The target is the XisI protein from Cyanophyceae.

Target sequence: MDRLEQYRSTLETVLNEHAQLAAQVRAEHPNAPDTPAETIAICDPKTDNYLLITTGWTSKQRIHSILAHFRIINASICIEWNGIENLIEDLIDRGIPATAFLQATAQHPPRSTALQ

Starting binder sequence: GKRFFIKLSKKEVQEKALKLFQDFYDNNDMSDEDKKEYLELMEEFKNLGDDLTKDIFYSYILKIFDALEDNDGGKTISFQHNLYILLKRMR

Here is the predicted structure of the unmutated complex.
């Protein structure tokens, strides 16, 4: 498996584990009060976008939230968003080198990489 | 990964959960009413000590999320998910 396919497989595996974790917590506590929004992994190797999102409706409001978003760009993993504790560390523990990760400037528009 | 499956003692879970509670409180806007309810739940949770069980922890996750119902956004949902991770790691 080449390096990029290893990145894709690892991202997909770890994000799906988090989606399964959310489902398992709900299943282990069947007296849960809300009709829960679902936490799902959306992994698209065609565009190299890898997301964990929570989407749906509670009894009171619409839930539509990105918990994590990664892109593979120029053989690097761009962290578009991450609200999950230790997610990057877990990806590194799975064999992705720490140097593969780049931060997006989430508070500002990204600068053009073509000029840099 | 390894971090995901490494079990934590009840005391370690409580310490890590309280840190998450405090970080969320420090970094997010809440109404004065929500702040009061949130701080009361944090203090109750802190005082559980050895009484903490998985079921009690889950009940506090639900109570805190209910207290934050008007603060929707990725931060609130990510906060809940991070507490779910601690719950799964608890011995």

All structures and effects described here came from computation, not from experiment.

## Trial 1: G73Q, H81L, I85L

Together, G73Q, H81L and I85L made a poorer predicted binder than the start. In the binder's fourth helix, H81 had hydrogen-bonded to target H18, which leucine's side chain cannot do. L85 only grazed the target where isoleucine had packed against H18 and L21. Q73 reached target Q61, but the binder shifted position, making the cause hard to assign.

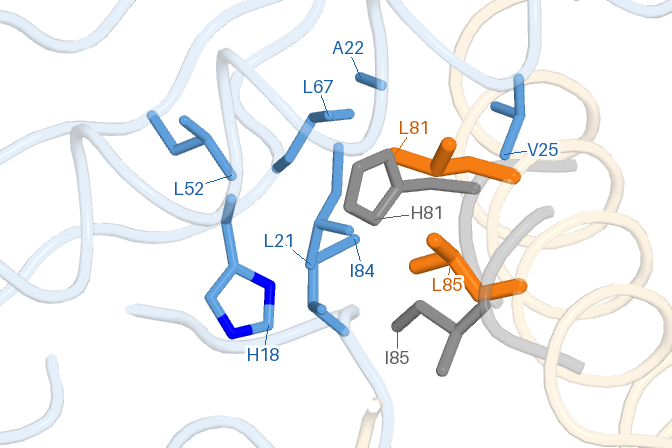
H81L and I85L near target H18, L21 and I84, with old side chains gray, new ones orange and target residues blue. Here and below, any dashes link polar atoms that lie close in one sampled model; the text goes by what most predictions agree on, which may be fewer bonds.

## Trial 2: K54L, S78P

With K54L and S78P, predicted binding was essentially unchanged. K54, in the third helix, gave up only a marginal contact with target H29. P78 kept serine's packing on target G83 and added L67. Proline often disrupts helices, but may have been tolerated because it sat early in the fourth. The starting design remained the running best.

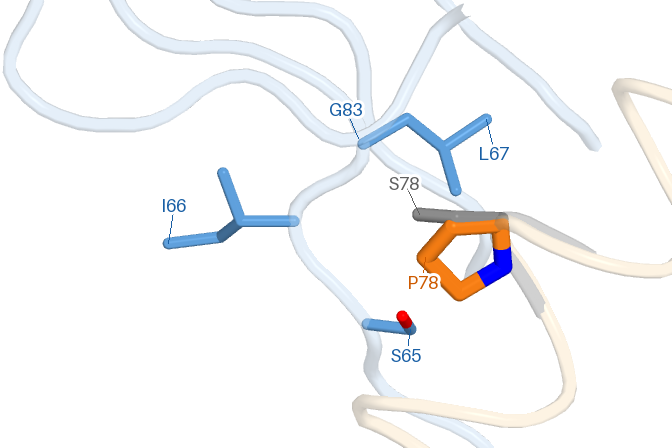
S78P beside target L67 and G83.

## Trial 3: K2R, L62G

K2R and L62G greatly weakened the modelled interaction. No reliable binding arrangement emerged, although K2 and L62 had only brushed target D90 and P33, respectively. Those contacts do not explain the loss. Glycine's flexibility may have destabilized the third helix, but neither mutation was tested alone.

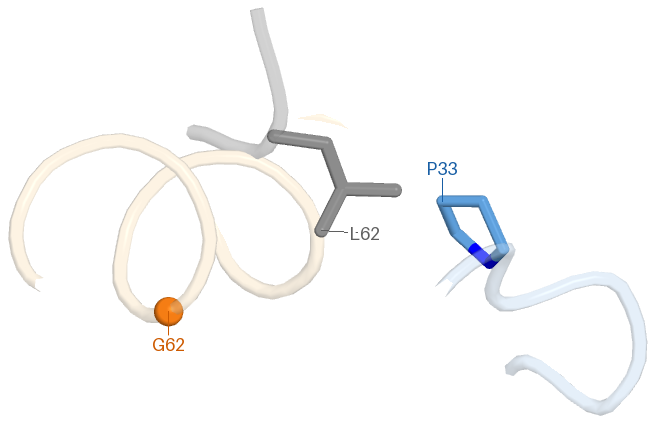
L62G near target P33, with the variant overlaid on the earlier pose.

## Trial 4: K2P, Y84F

Predicted binding improved with K2P and Y84F, and both were carried forward. Y84 had packed on target V25, whereas F84 lay against A22, V25 and R26. Removing the hydroxyl plausibly suited the ring to this largely nonpolar patch of target helix. P2 made no lasting contact, though an indirect contribution remained possible.

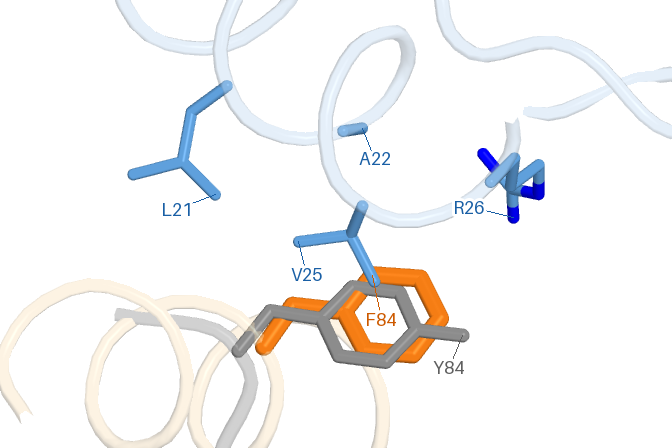
Y84F against target A22, V25 and R26.

## Trial 5: F5H, I77M, I85F

The variant carrying F5H, I77M and I85F was predicted to bind more weakly than the running best. I77 had covered target T54, I63, S65 and L67, but methionine retained only the first two, suggesting that a compact, branched side chain fitted these strands better. H5 lost phenylalanine's faint contacts, while F85 added packing on target H18 and N86 without rescuing the combination.

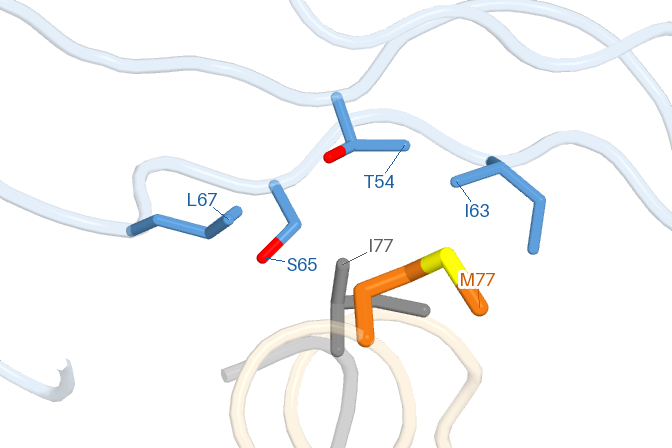
I77M among target T54, I63, S65 and L67.

## Trial 6: F4I, E69L

F4I and E69L gave a better predicted binder, which became the running best. In the binder's N-terminal loop, I4 packed on target H18 and L21 just as phenylalanine had. In another loop, E69 had lost its original salt bridge to target K60 and was only skimming Q61. Leucine packed against both, probably exploiting the hydrocarbon stems of these polar residues. Either mutation could have supplied the gain.

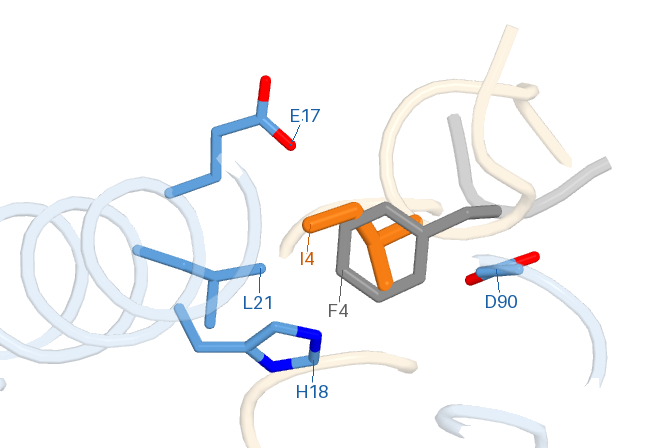
F4I beside target H18 and L21.

## Trial 7: F84L, K88I

The modelled interaction got weaker with F84L and K88I. L84 scarcely reached target V25, where the ring had spanned three residues. I88 packed on target L21 and V25 but lacked lysine's hydrogen bond to Q24 and salt bridge to E28. Lysine probably suited this spot because its nonpolar stem and charged tip each had a partner.

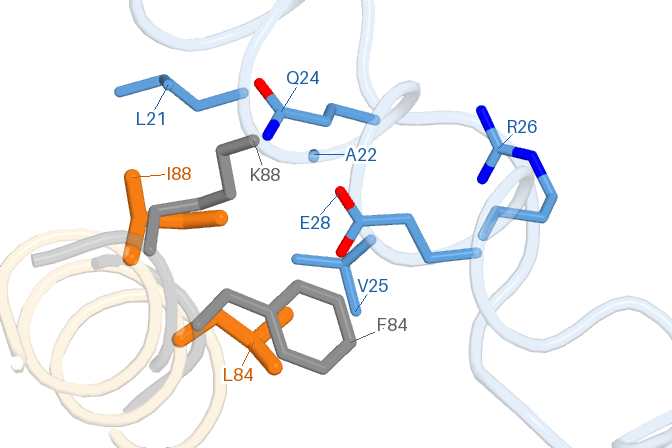
K88I and F84L along target L21, Q24, V25 and E28.

## Trial 8: R3P, L69F, S78T

Combining R3P, L69F and S78T reduced predicted binding. R3 had formed salt bridges with target D90 and D93 and a backbone hydrogen bond to D90. Proline, which has neither a charge nor a backbone NH, kept none of these. F69 held target Q61 but lost K60, and T78 still packed on G83. The contacts changed most at position 3, though its share of the loss was unknown.

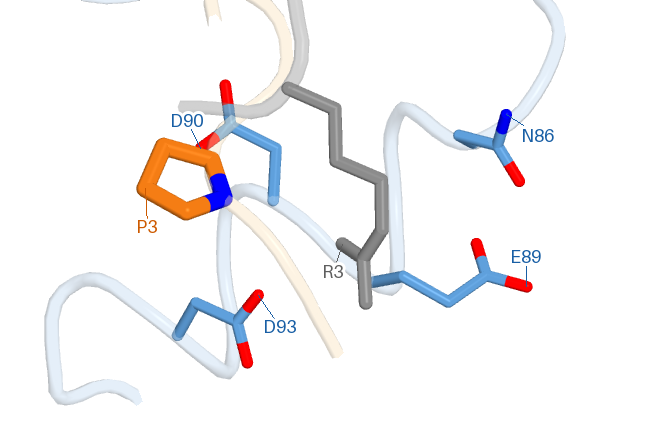
R3P near target D90 and D93.

## Trial 9: L69A, G73A, G74D

L69A, G73A and G74D produced a far poorer predicted binder. The variant could not be placed with confidence, so its contacts were unknown. Alanine was probably too short to reproduce L69's packing on target K60 and Q61. Both glycines had lain close to target S65, so crowding was possible, but no single mutation could be blamed.

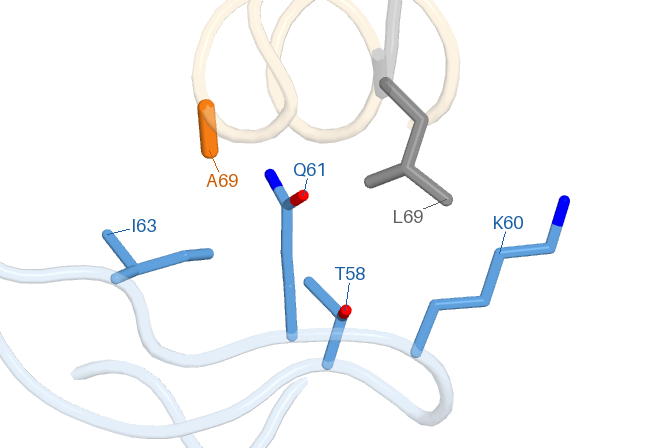
L69A near target K60 and Q61, with the variant overlaid on the earlier pose.

## Trial 10: R3Q, I77V

R3Q and I77V left predicted binding about the same, and neither was kept. Q3 lost both salt bridges but preserved the packing and backbone hydrogen bond to target D90. V77 released target I63 while holding T54, S65 and L67. Unless the effects cancelled, arginine's charge was dispensable, hinting that proline's problem in trial 8 could have been its backbone.

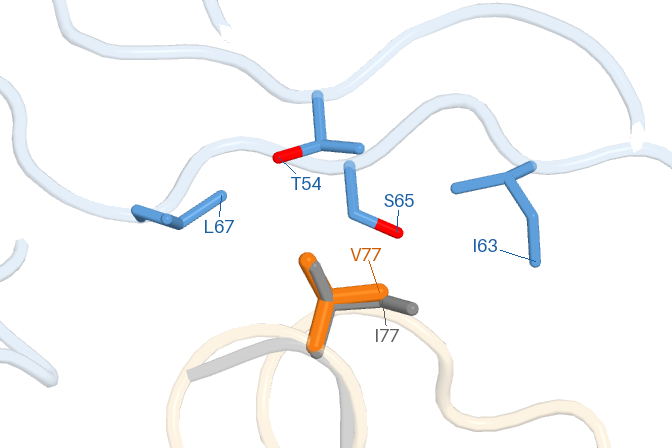
I77V among target T54, I63, S65 and L67.

## Trial 11: L69V, I77V

Pairing L69V with I77V also made little difference to the modelled interaction. V69 packed on target Q61 but no longer on K60, and V77 again let go of target I63. Both positions apparently tolerated a slightly smaller branched side chain. The running best stayed as it was.

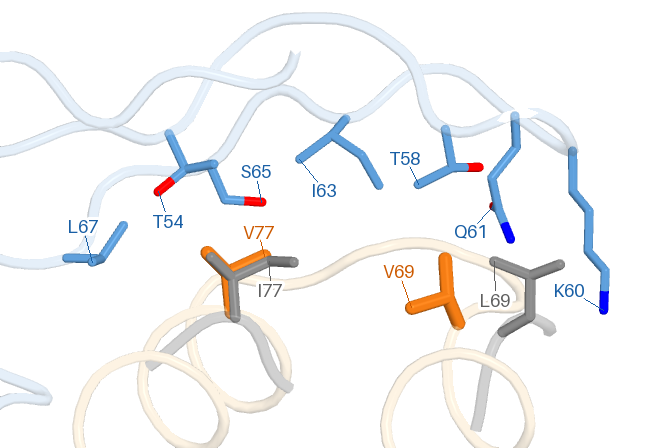
I77V and L69V near target T54, K60, Q61 and L67.

## Trial 12: F65Y, G73D

With F65Y and G73D, the design was predicted to bind about as tightly as the running best, which was retained. Y65, in the third helix, packed on target T58 and I63 as phenylalanine had, and its hydroxyl found no target partner. D73, like glycine, merely brushed target S65, so this position evidently had room for a side chain.

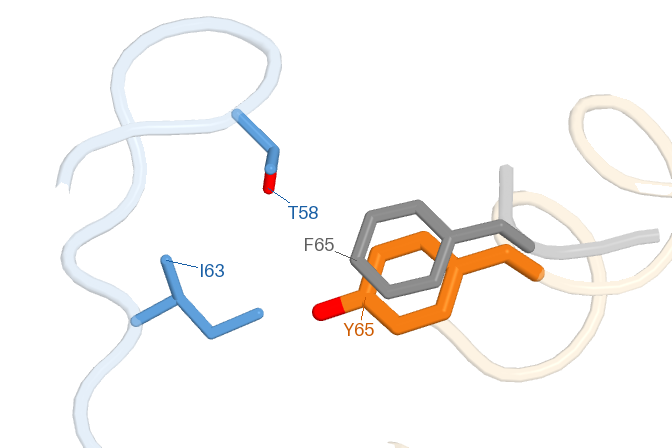
F65Y against target T58 and I63.

## Trial 13: G1E, G74D, I77T

G1E, G74D and I77T strengthened the modelled interaction, and all three entered the running best. Where glycine had hardly touched the target, D74 hydrogen-bonded to the backbone of I66 and packed on I66 and W81. T77 made the same packing contacts as valine and added a hydrogen bond to target S65. E1 made no steady contact.

Short polar side chains plausibly suited the hydrogen-bonding groups along this target strand, although their effects were not separated. G74D had also appeared in trial 9, a reminder that a mutation's prospects cannot be read from one combination.

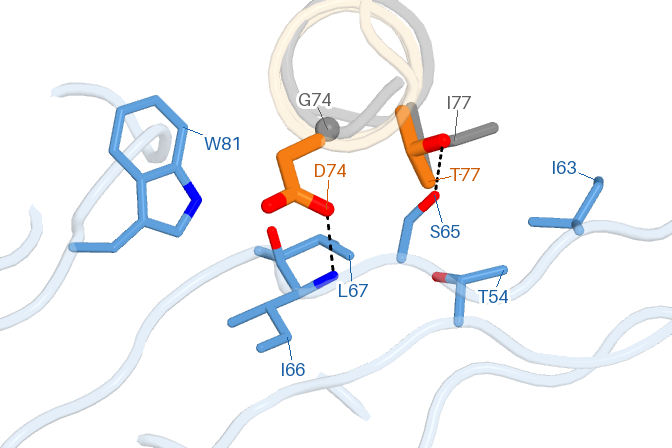
I77T and G74D near target S65, I66, L67 and W81.

## Trial 14: D55E, Q80E

Predicted binding fell sharply with D55E and Q80E. In the third helix, D55 had hydrogen-bonded to target H29, but the longer glutamate held no stable contact. E80 gained a salt bridge to target R26 in a different binding arrangement. An attractive new charge pair was thus no guarantee of a better interface overall.

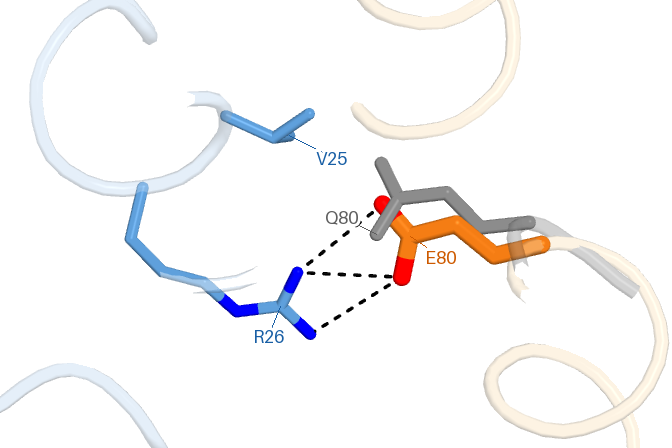
Q80E near target V25 and R26, with the old binder overlaid on the new pose.

## Trial 15: D55H, H81F

The design with D55H and H81F was predicted to bind much more weakly. It had no trustworthy placement on the target. Both mutations replaced hydrogen-bonding residues, D55 at target H29 and H81 at target H18. Phenylalanine, like leucine in trial 1, offered no polar group for H18, and its larger ring may also have crowded the site.

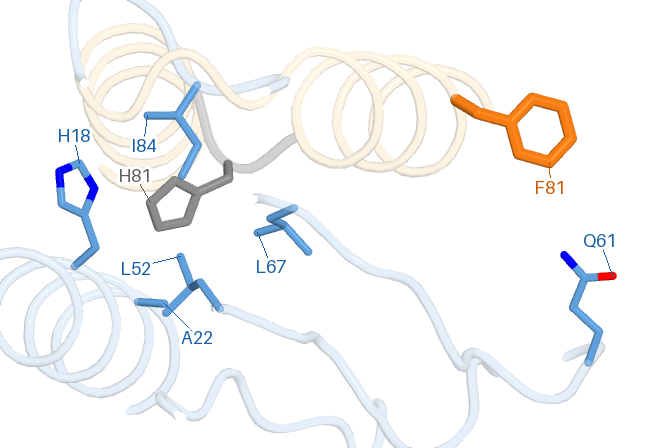
H81F near target H18, L67 and I84, with the variant overlaid on the earlier pose.

## Trial 16: F65M, H81Q, L87F

F65M, H81Q and L87F yielded a poorer predicted binder. M65 lost the ring's packing on target T58 and I63. Q81 kept target L67 and I84 and hydrogen-bonded to the backbone of H18, but no longer packed against that residue. F87 added target V25 to its contact with H29. Elsewhere, binder D23 approached the like-charged target E85 and D74 left target I66 and W81, so several losses may have contributed.

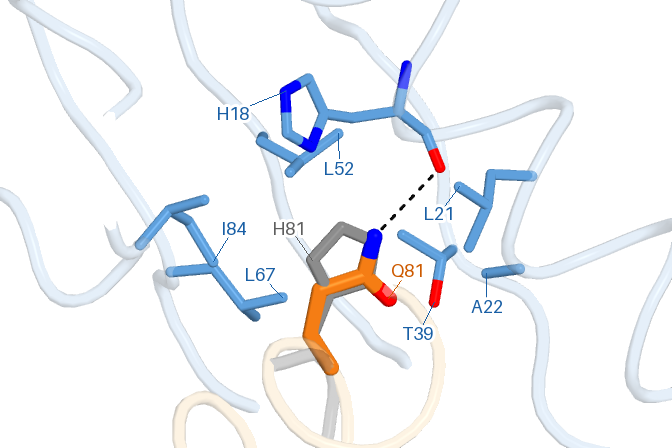
H81Q among target H18, L67 and I84.

## Trial 17: F5Y, L8I, S78I

After F5Y, L8I and S78I, predicted binding was reduced. Y5 still packed on target E17, and position 8 stayed clear of the target. I78 extended serine's contact with target G83 to L67 and W81, while binder D74 lost its packing on I66 and W81. The bulkier side chain may have displaced this neighbor.

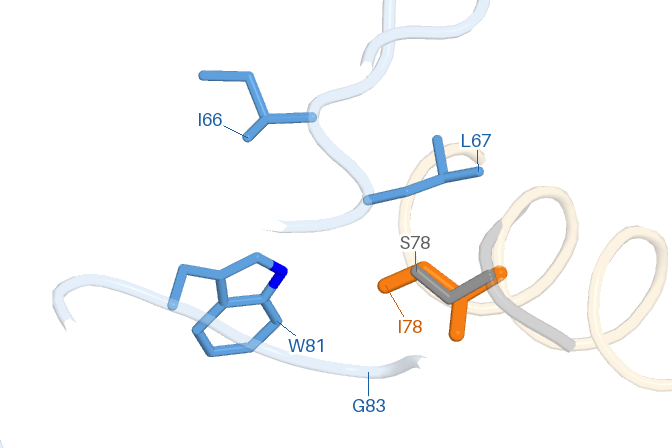
S78I beside target L67, W81 and G83.

## The final design

The overall best came from trial 13 and was a far better predicted binder than the start. It carried G1E, K2P, F4I, E69L, G74D, I77T and Y84F.

Final binder sequence: EPRIFIKLSKKEVQEKALKLFQDFYDNNDMSDEDKKEYLELMEEFKNLGDDLTKDIFYSYILKIFDALLDNDGDKTTSFQHNLFILLKRMR

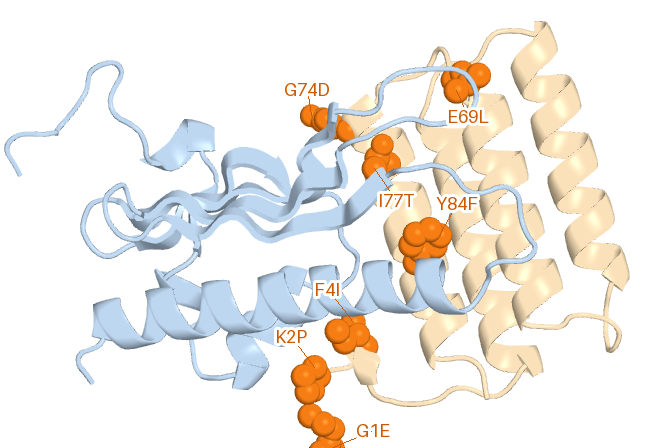
The final complex, with the target pale blue, the binder pale orange and side chains differing from the start as orange spheres.

## What the target wants

Mutations always came in groups, so these preferences are inferences. The predictions favored an interface built on the binder's fourth helix. Facing the target's strands, that meant aspartate at 74 for the I66 backbone, a compact branched residue at 77, preferably threonine for S65, and a small residue at 78. Facing the target's helix, it meant histidine at 81 for H18, phenylalanine at 84 over A22, V25 and R26, isoleucine at 85 on L21, and lysine at 88 for Q24 and E28. Binder N82, never varied, hydrogen-bonded to the backbone of target G83 and E85.

Around this core, the predictions favored arginine or glutamine at 3 near target D90, a hydrophobic residue at 4 on H18 and L21, aspartate at 55 for H29, an aromatic ring at 65 on T58 and I63, and leucine or valine at 69 against Q61. They argued against replacing D55 or H81, putting proline at 3 or glycine at 62, shrinking 69 to alanine or 84 to leucine, removing the charge at 88, and adding bulk at 78.